The target is a DUF2062 domain-containing protein from Nitrospira.

Target sequence: MPDDMNDRLTLGTTLLVIHSFASFLTFLYCHINTESQAVFAYFLFLIVDAPTLPWAFEIEGKIGFLSPLADAWTNVWYYGHQGVNLRAFILTAIFGGLHWFAIGNLLTYLFRQIHQRLQRQPTSSTVQSL

Starting minibinder: MLKKLAKLYKKMFRDFYKAAKEIKNSGLSEDEKNFRISVAFEKSMYDFSHDYVAILTGEASPELEAELAAID

Structure prediction before any mutation:
Amino acid sequence: MPDDMNDRLTLGTTLLVIHSFASFLTFLYCHINTESQAVFAYFLFLIVDAPTLPWAFEIEGKIGFLSPLADAWTNVWYYGHQGVNLRAFILTAIFGGLHWFAIGNLLTYLFRQIHQRLQRQPTSSTVQSL
Amino acid sequence: MLKKLAKLYKKMFRDFYKAAKEIKNSGLSEDEKNFRISVAFEKSMYDFSHDYVAILTGEASPELEAELAAID
Repeated sequence: MPDDMNDRLTLGTTLLVIHSFASFLTFLYCHINTESQAVFAYFLFLIVDAPTLPWAFEIEGKIGFLSPLADAWTNVWYYGHQGVNLRAFILTAIFGGLHWFAIGNLLTYLFRQIHQRLQRQPTSSTVQSL
Repeated sequence: MLKKLAKLYKKMFRDFYKAAKEIKNSGLSEDEKNFRISVAFEKSMYDFSHDYVAILTGEASPELEAELAAID
């Protein structure tokens, strides 16, 4: 397979995997740790996953499509933050992950465009030396 | 618009910090404090996200515009 094709899929997939791993570690940390400070990590995701993640939270805030799952999860565990953690994790992992997958693919496309332009532009100074 | 969004992040951190400080300074048990802080955190996330989208769509309320104008 061409290296260009593998590089495109690898970059977008790599960013998705890194983001998914970071969000999963955040979920695990908040799930195990009852300290209120653990959930602050999701503020960071609002910054790094913007503008996608704020849109995801707005939609969930209006529709509440994760509210039944979050409420059930809270009822299974004795700590009320468990539903907060699960809802934030699902939104962050899915929509933040897609955000970075798209960024990786976009960057690959742009780098290929730049390489094509650099390869097609001859040095004009030699042409004008007549 | 980017200046408004940057101020909105500042507002979110400020508002959450104030709420969390009041809860931590309460006489509640540690378990109740942690629960109330997590609820305050979730409220901050949704309130921020609503305002963020409102700014991007041009539908920010006059009250929000005034709050952001007051932030350095």

Every structure and binding effect here, however plausible, is computed rather than measured.

Problem: Do N34D, S38A, Y46R and V53R together help or harm the starting binder, our first reference?

Solution: They are predicted to harm it. Binder Asp34 trades backbone hydrogen bonds with target Thr34 and Ser36 for bonds with Gly80 and His81, which Ala38 also touches. Arg46 gives up the tyrosine's packing against target Phe57, Glu60 and Gly61 and its hydrogen bond to Arg87. Arg53 forms a salt bridge with target Glu58 but leaves Trp55 and approaches the like-charged Lys62. Any of these could contribute.

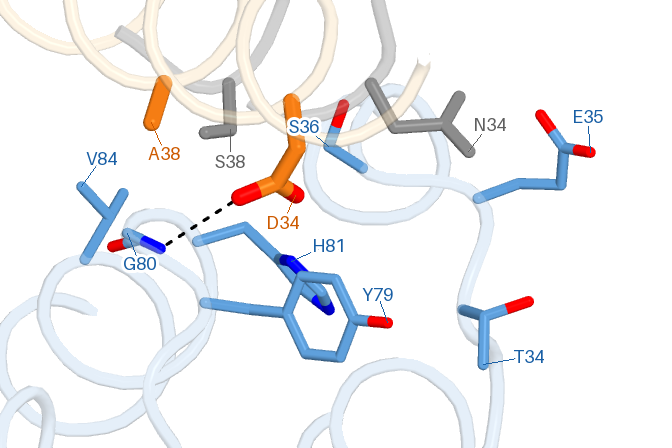
N34D and S38A near target Thr34, Ser36, Gly80 and His81, with old side chains gray, new ones orange and target residues blue. Only one of the repeated predictions is pictured each time, with dashes for its possible hydrogen bonds; some don't hold up in repeat predictions, and the text doesn't count them.

Problem: Would a K24N, S38A variant bind better or worse than the reference?

Solution: Neither; the prediction is about the same. Binder position 24 only grazes the target either way. Ala38 keeps the serine's contact with target His81 and adds Val84, so the hydroxyl seems dispensable.

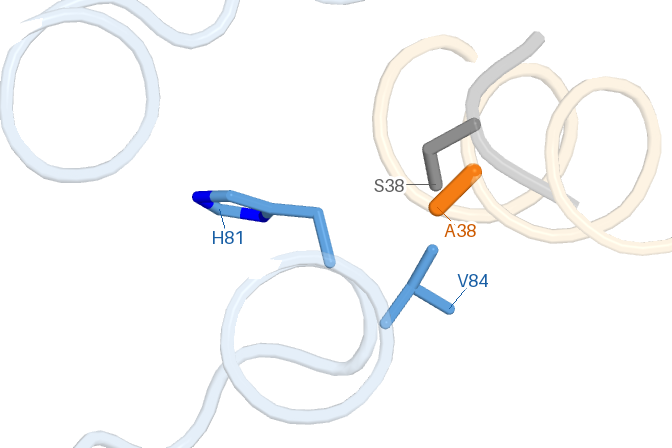
S38A beside target His81 and Val84.

Problem: Does binding survive F35M intact?

Solution: Yes, it is predicted to hold. Methionine rests against target Gly80 as phenylalanine did, suggesting that this spot needs no ring.

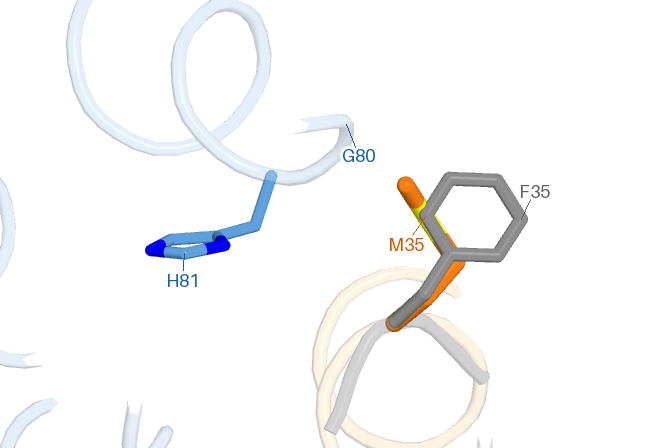
F35M beside target Gly80 and His81.

Problem: Do F16K and M45F help or harm?

Solution: Neither, really, in the prediction. In the binder's first helix, Lys16 keeps target Phe40 but loses Phe43. In the second, Phe45 exchanges target Phe43 for Phe40 while retaining Tyr42, Leu46 and Phe57. The greasy contacts are reshuffled without evident profit.

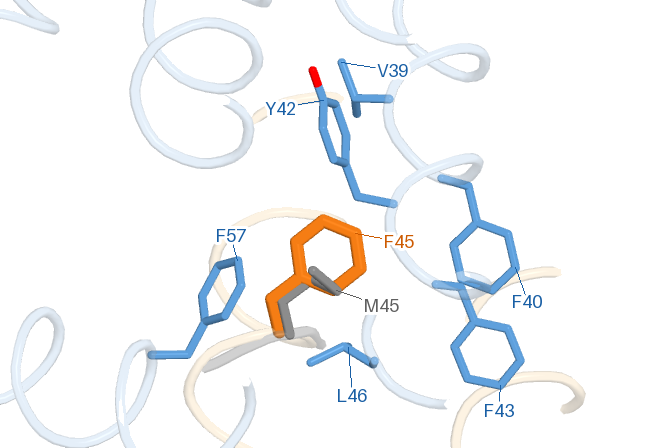
M45F among target Phe40, Tyr42, Phe43, Leu46 and Phe57.

Problem: Is a variant with F35E and S38A worth ordering?

Solution: Yes, predicted binding improves, and it becomes the reference. Binder Glu35 stays against target Gly80 and adds a hydrogen bond to the His81 backbone, while Ala38 keeps touching His81. S38A brought no gain alongside K24N, so the glutamate is the likelier cause, though the two may cooperate.

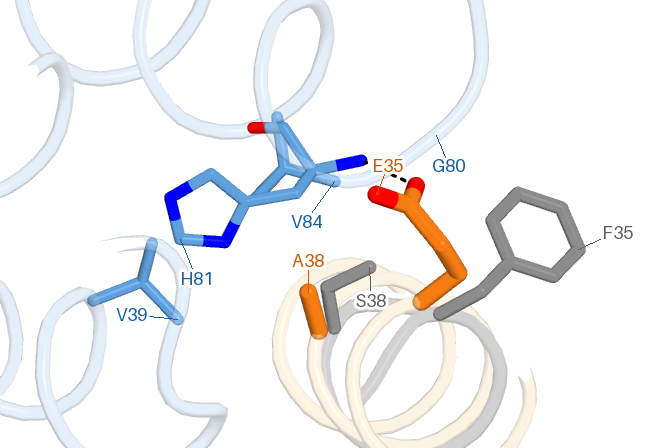
F35E and S38A near target Gly80, His81 and Val84.

Problem: How does binding come through F41H?

Solution: Intact, by prediction. Binder His41 keeps target Val39 and Phe43, loses Phe40 and Tyr42, and hydrogen-bonds to the Val39 backbone. The polar bond may offset the lost packing.

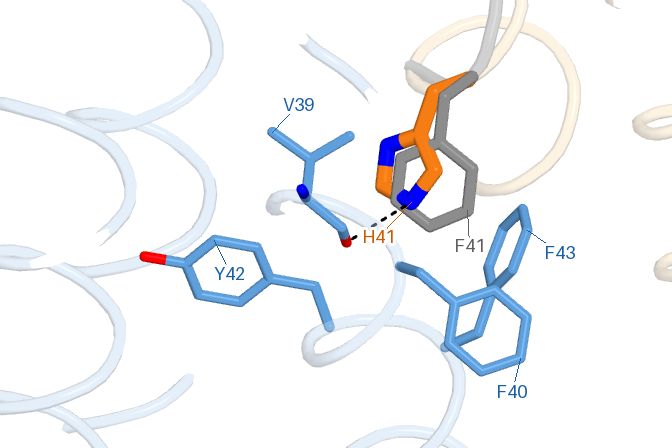
F41H among target Val39, Phe40, Tyr42 and Phe43.

Problem: Are Y9R and K24R a help or a harm?

Solution: Neither; computed binding stays about level. Binder Arg9 keeps target Phe43 but loses the tyrosine's contacts with Leu46 and Ile47, including the backbone hydrogen bond to Leu46. Binder Phe48 picks up target Phe43 and Ile47, perhaps compensating. Position 24 makes no lasting contact either way.

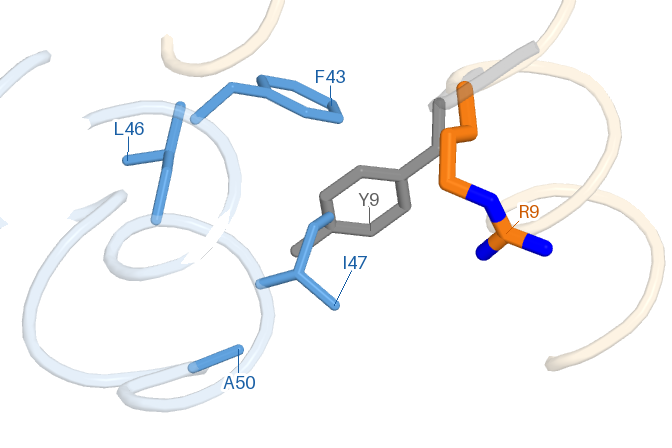
Y9R near target Phe43, Leu46 and Ile47.

Problem: Would E35D with V53A bind better or worse than the reference?

Solution: Worse; predicted binding drops. Binder Asp35 preserves the contacts with target Gly80 and His81, while Ala53 keeps Trp55 but no longer reaches Glu58. Lost bulk at 53 is the visible cost, though the shorter acid cannot be cleared.

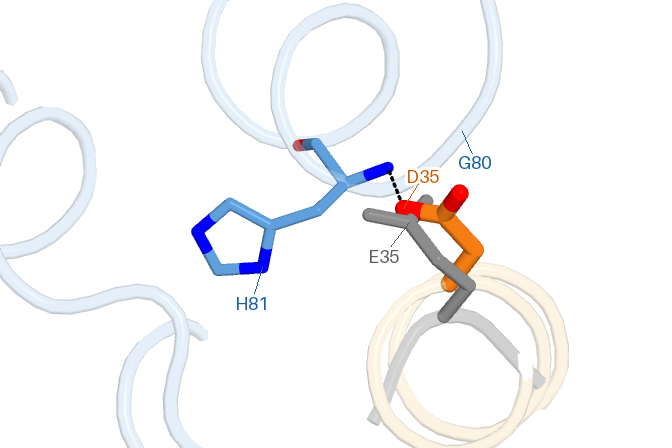
E35D beside target Gly80 and His81.

Problem: Does binding survive A20V, D31W, K43D and L56Q?

Solution: Yes, and it is predicted to improve, so all four substitutions enter the reference. Binder Trp31 meets target Tyr79, which the aspartate never engaged. Gln56 hydrogen-bonds to target Trp55, which leucine only brushed. Val20 grazes target Gln37, and position 43 stays out of contact. New contacts at both ends of the second helix plausibly explain the gain, but this step cannot apportion it.

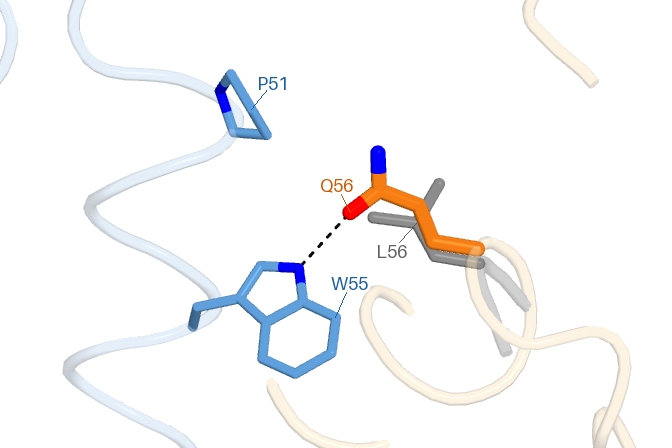
L56Q near target Pro51 and Trp55.

Problem: Do E35F, I37V, E42D and H50K help or harm?

Solution: They harm predicted binding. Binder Phe35 cannot make the glutamate's hydrogen bond, which in this reference goes to the target Gly80 backbone. Lys50 loses the histidine's hydrogen bond to target Glu58 and hardly meets it, despite the opposite charge. Val37 still touches target Ser36 and Gln37, and Asp42 keeps Val84 and the Arg87 salt bridge, so suspicion falls mainly on 35 and 50.

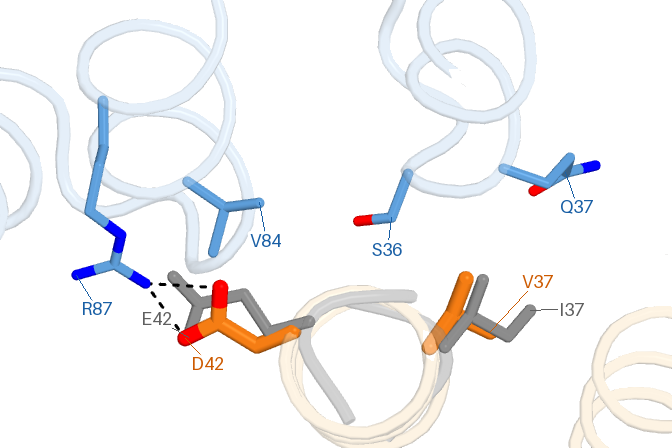
I37V and E42D near target Ser36, Gln37, Val84 and Arg87.

Problem: How would an N34T, S49F variant compare with the reference?

Solution: It is predicted to be far worse, and it adopts a different pose. Binder Asn34 had hydrogen-bonded to the backbone of target Thr34 and Ser36, and little Ser49 had nestled against Pro54, Phe57 and Glu58. Now binder Thr34 meets target Phe101, and Phe49 meets Leu69, Trp73, Leu86 and Ile90. Possibly the ring cannot fit the serine's space, the asparagine was an anchor, or both.

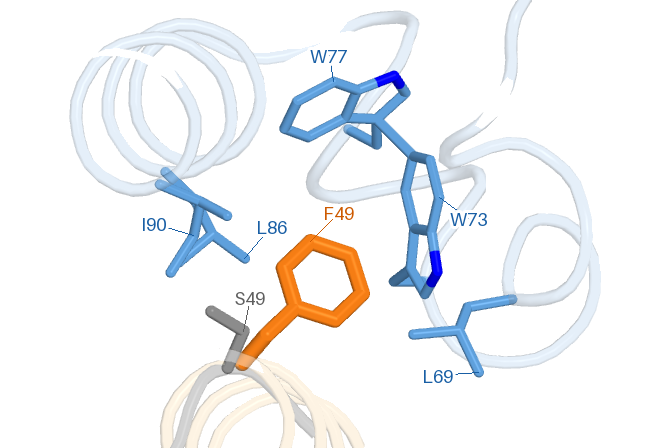
S49F near target Leu69, Trp73, Leu86 and Ile90, with the old binder laid onto the new pose.

Problem: Does binding stay intact with F16V and E35R?

Solution: Yes, the prediction is about the same. Binder Val16 still reaches target Phe40 and Phe43. Arg35 loses the bond to target Gly80 and merely skims Ser36, so that bond does not appear essential.

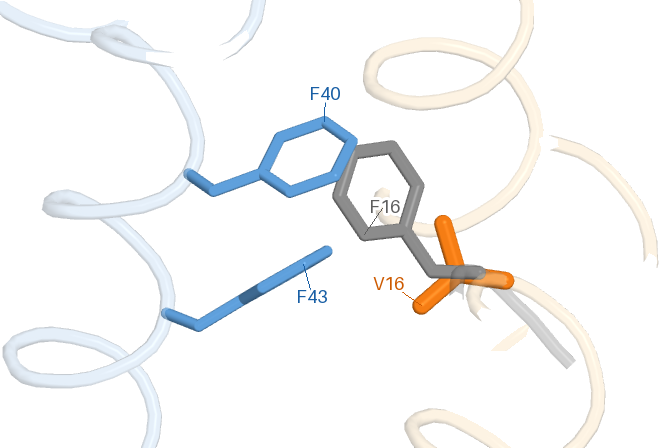
F16V beside target Phe40 and Phe43.

Problem: Does pairing Y9V with M45F help or harm?

Solution: It is predicted to harm. Binder Val9 keeps target Ile47 but loses both packing and hydrogen bonding with Leu46, which binder Met12 also leaves. Phe45 retains the methionine's partners and adds target Tyr42. M45F was tolerated earlier, as was Arg9 without the hydrogen bond, so valine's short reach is a reasonable suspect.

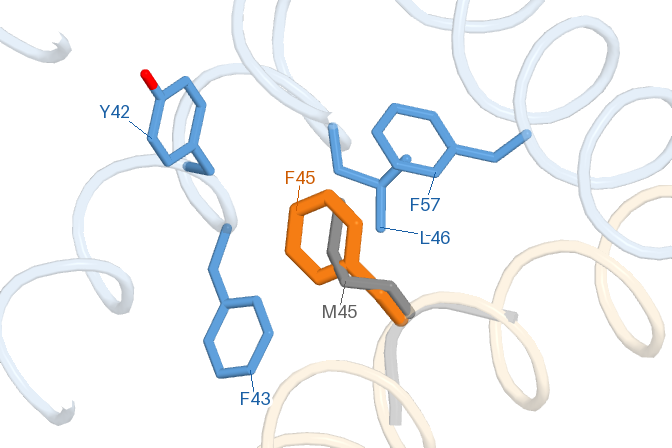
M45F among target Tyr42, Phe43, Leu46 and Phe57.

Problem: Would K24E, W31D, A38S and H50D make a better or worse binder?

Solution: Worse, by prediction. Binder Asp31 abandons target Tyr79. Asp50 gains a salt bridge with target Lys62 but puts a negative charge beside Glu58, the histidine's former partner. Glu24 keeps a hydrogen bond to target Gln37 and Ser38 still touches His81, though binder Glu35 loses its bond to Gly80. Lost aromatic packing and repulsion are both plausible costs.

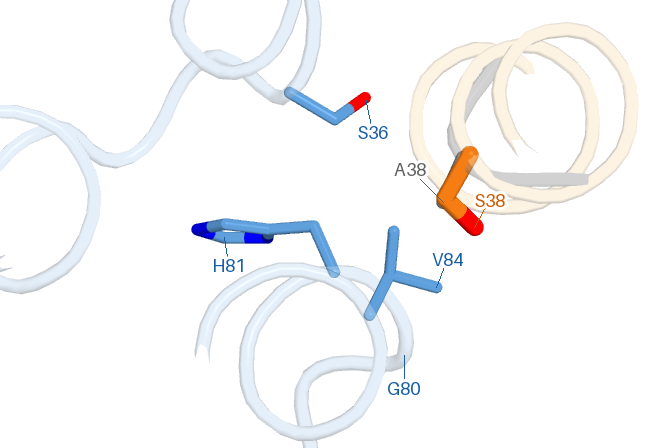
A38S near target Gly80, His81 and Val84.

Problem: Does binding survive K24R, W31Y, A38D and Y52L intact?

Solution: No, it is predicted to weaken. Binder Arg24 touches target Gln37 without the lysine's hydrogen bond, and Tyr31 keeps Tyr79. Asp38 gains a hydrogen bond to target His81, while binder Glu35 loses its own to Gly80. Leu52 holds target Pro54 but not Pro51. No single culprit is isolated.

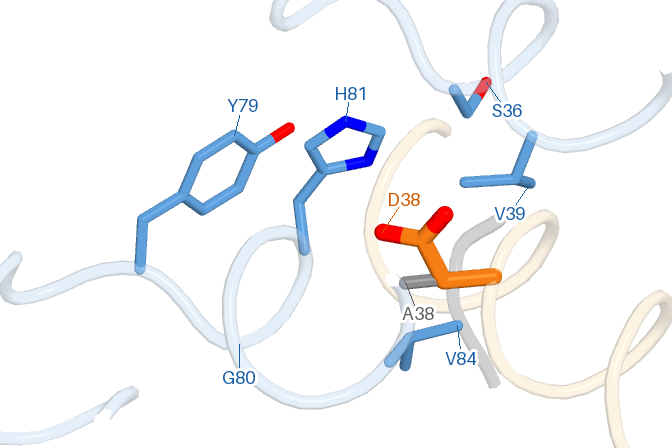
A38D near target Gly80, His81 and Val84.

Problem: Does Y52W help or harm?

Solution: It helps predicted binding and joins the reference. Binder Trp52 keeps target Pro51 and Pro54 and extends to Ala50. Proline rings sit well against aromatic faces, and the broader indole probably covers more of this patch. As the only substitution in this step, it earns the credit.

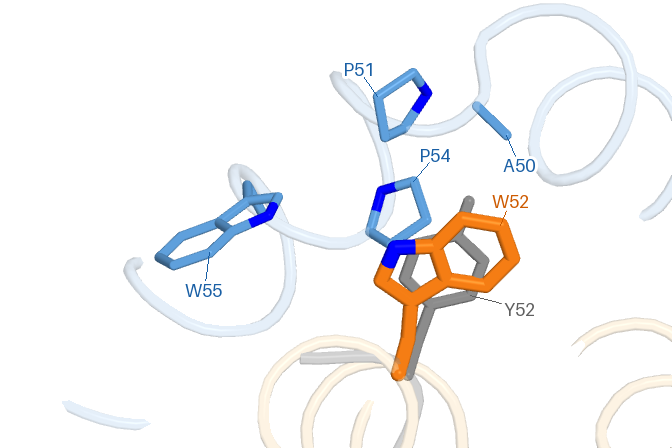
Y52W beside target Ala50, Pro51, Pro54 and Trp55.

Problem: Would a variant with E35F, H50K, W52Y and E65D bind better or worse?

Solution: Far worse, in the prediction. Binder Phe35 loses its hold on target Gly80, Lys50 again forfeits the hydrogen bond to Glu58, and Tyr52 gives back Ala50. Position 65, in the third helix, stays clear of the target. The result fits the earlier setback involving E35F and H50K, compounded by undoing the tryptophan.

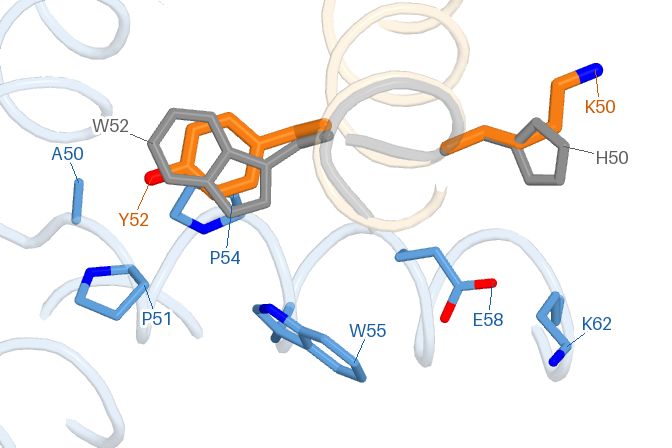
W52Y and H50K near target Ala50, Pro51, Pro54, Glu58 and Lys62.

Problem: How does binding fare with Y9F and E35I?

Solution: It is predicted to weaken sharply. Binder Phe9 still lies against target Leu46 and Ile47 but lacks the hydroxyl that bonded to the Leu46 backbone. Ile35 loses the bond to target Gly80. Each bond was given up earlier, with arginine in place, at little cost. Losing both, or putting nonpolar groups there, may matter, but the contacts do not fully explain so large a drop.

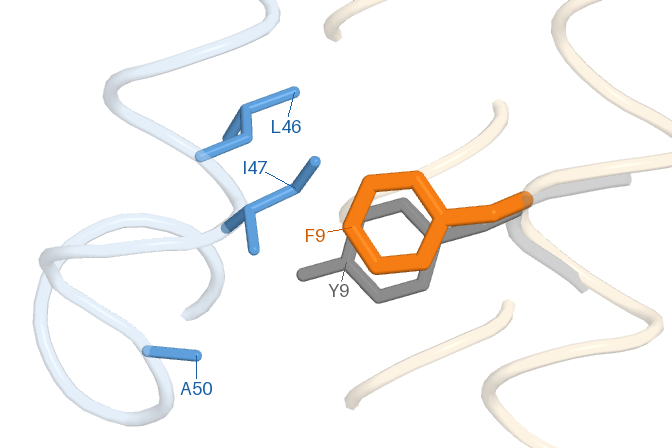
Y9F near target Leu46, Ile47 and Ala50.

The best design overall is the reference set by Y52W. It carries A20V, D31W, F35E, S38A, K43D, Y52W and L56Q, and is predicted, with a confidently modelled interface, to bind far better than the start.

Final sequence: MLKKLAKLYKKMFRDFYKAVKEIKNSGLSEWEKNERIAVAFEDSMYDFSHDWVAIQTGEASPELEAELAAID

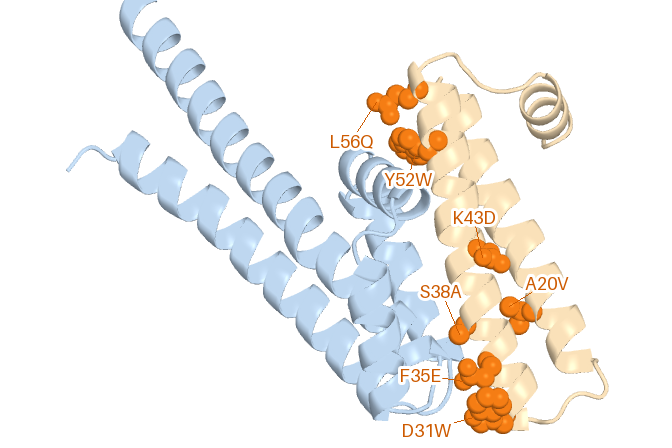
The final complex, with the target pale blue, the binder pale orange and side chains that differ from the start as orange spheres.

The predictions favor a binder whose second helix carries most of the interface, backed by the first. Binder Tyr9, Met12, Phe13, Phe16, Phe41, Met45 and Phe48 cover the hydrophobic face around target Phe40, Phe43 and Leu46. Positions 16, 41 and 45 allow some variety, while 9 seems to prefer a long side chain with a polar tip.

The best-supported choice is tryptophan at binder 52, against target Ala50, Pro51 and Pro54. Trp31 against target Tyr79 and Gln56 against Trp55 are favored as part of a group. So are Glu35 near target Gly80 and a small Ala38 against His81, though arginine at 35 is tolerated.

The favored designs also keep binder Asn34 bonded to the target backbone, Glu42 and Tyr46 engaged with target Arg87, His50 paired with Glu58, a small residue at 49 and valine at 53. On evidence from combined substitutions, the predictions argue against replacing Glu35 with a hydrophobic residue, putting lysine or aspartate at 50, or putting a bulky ring at 49.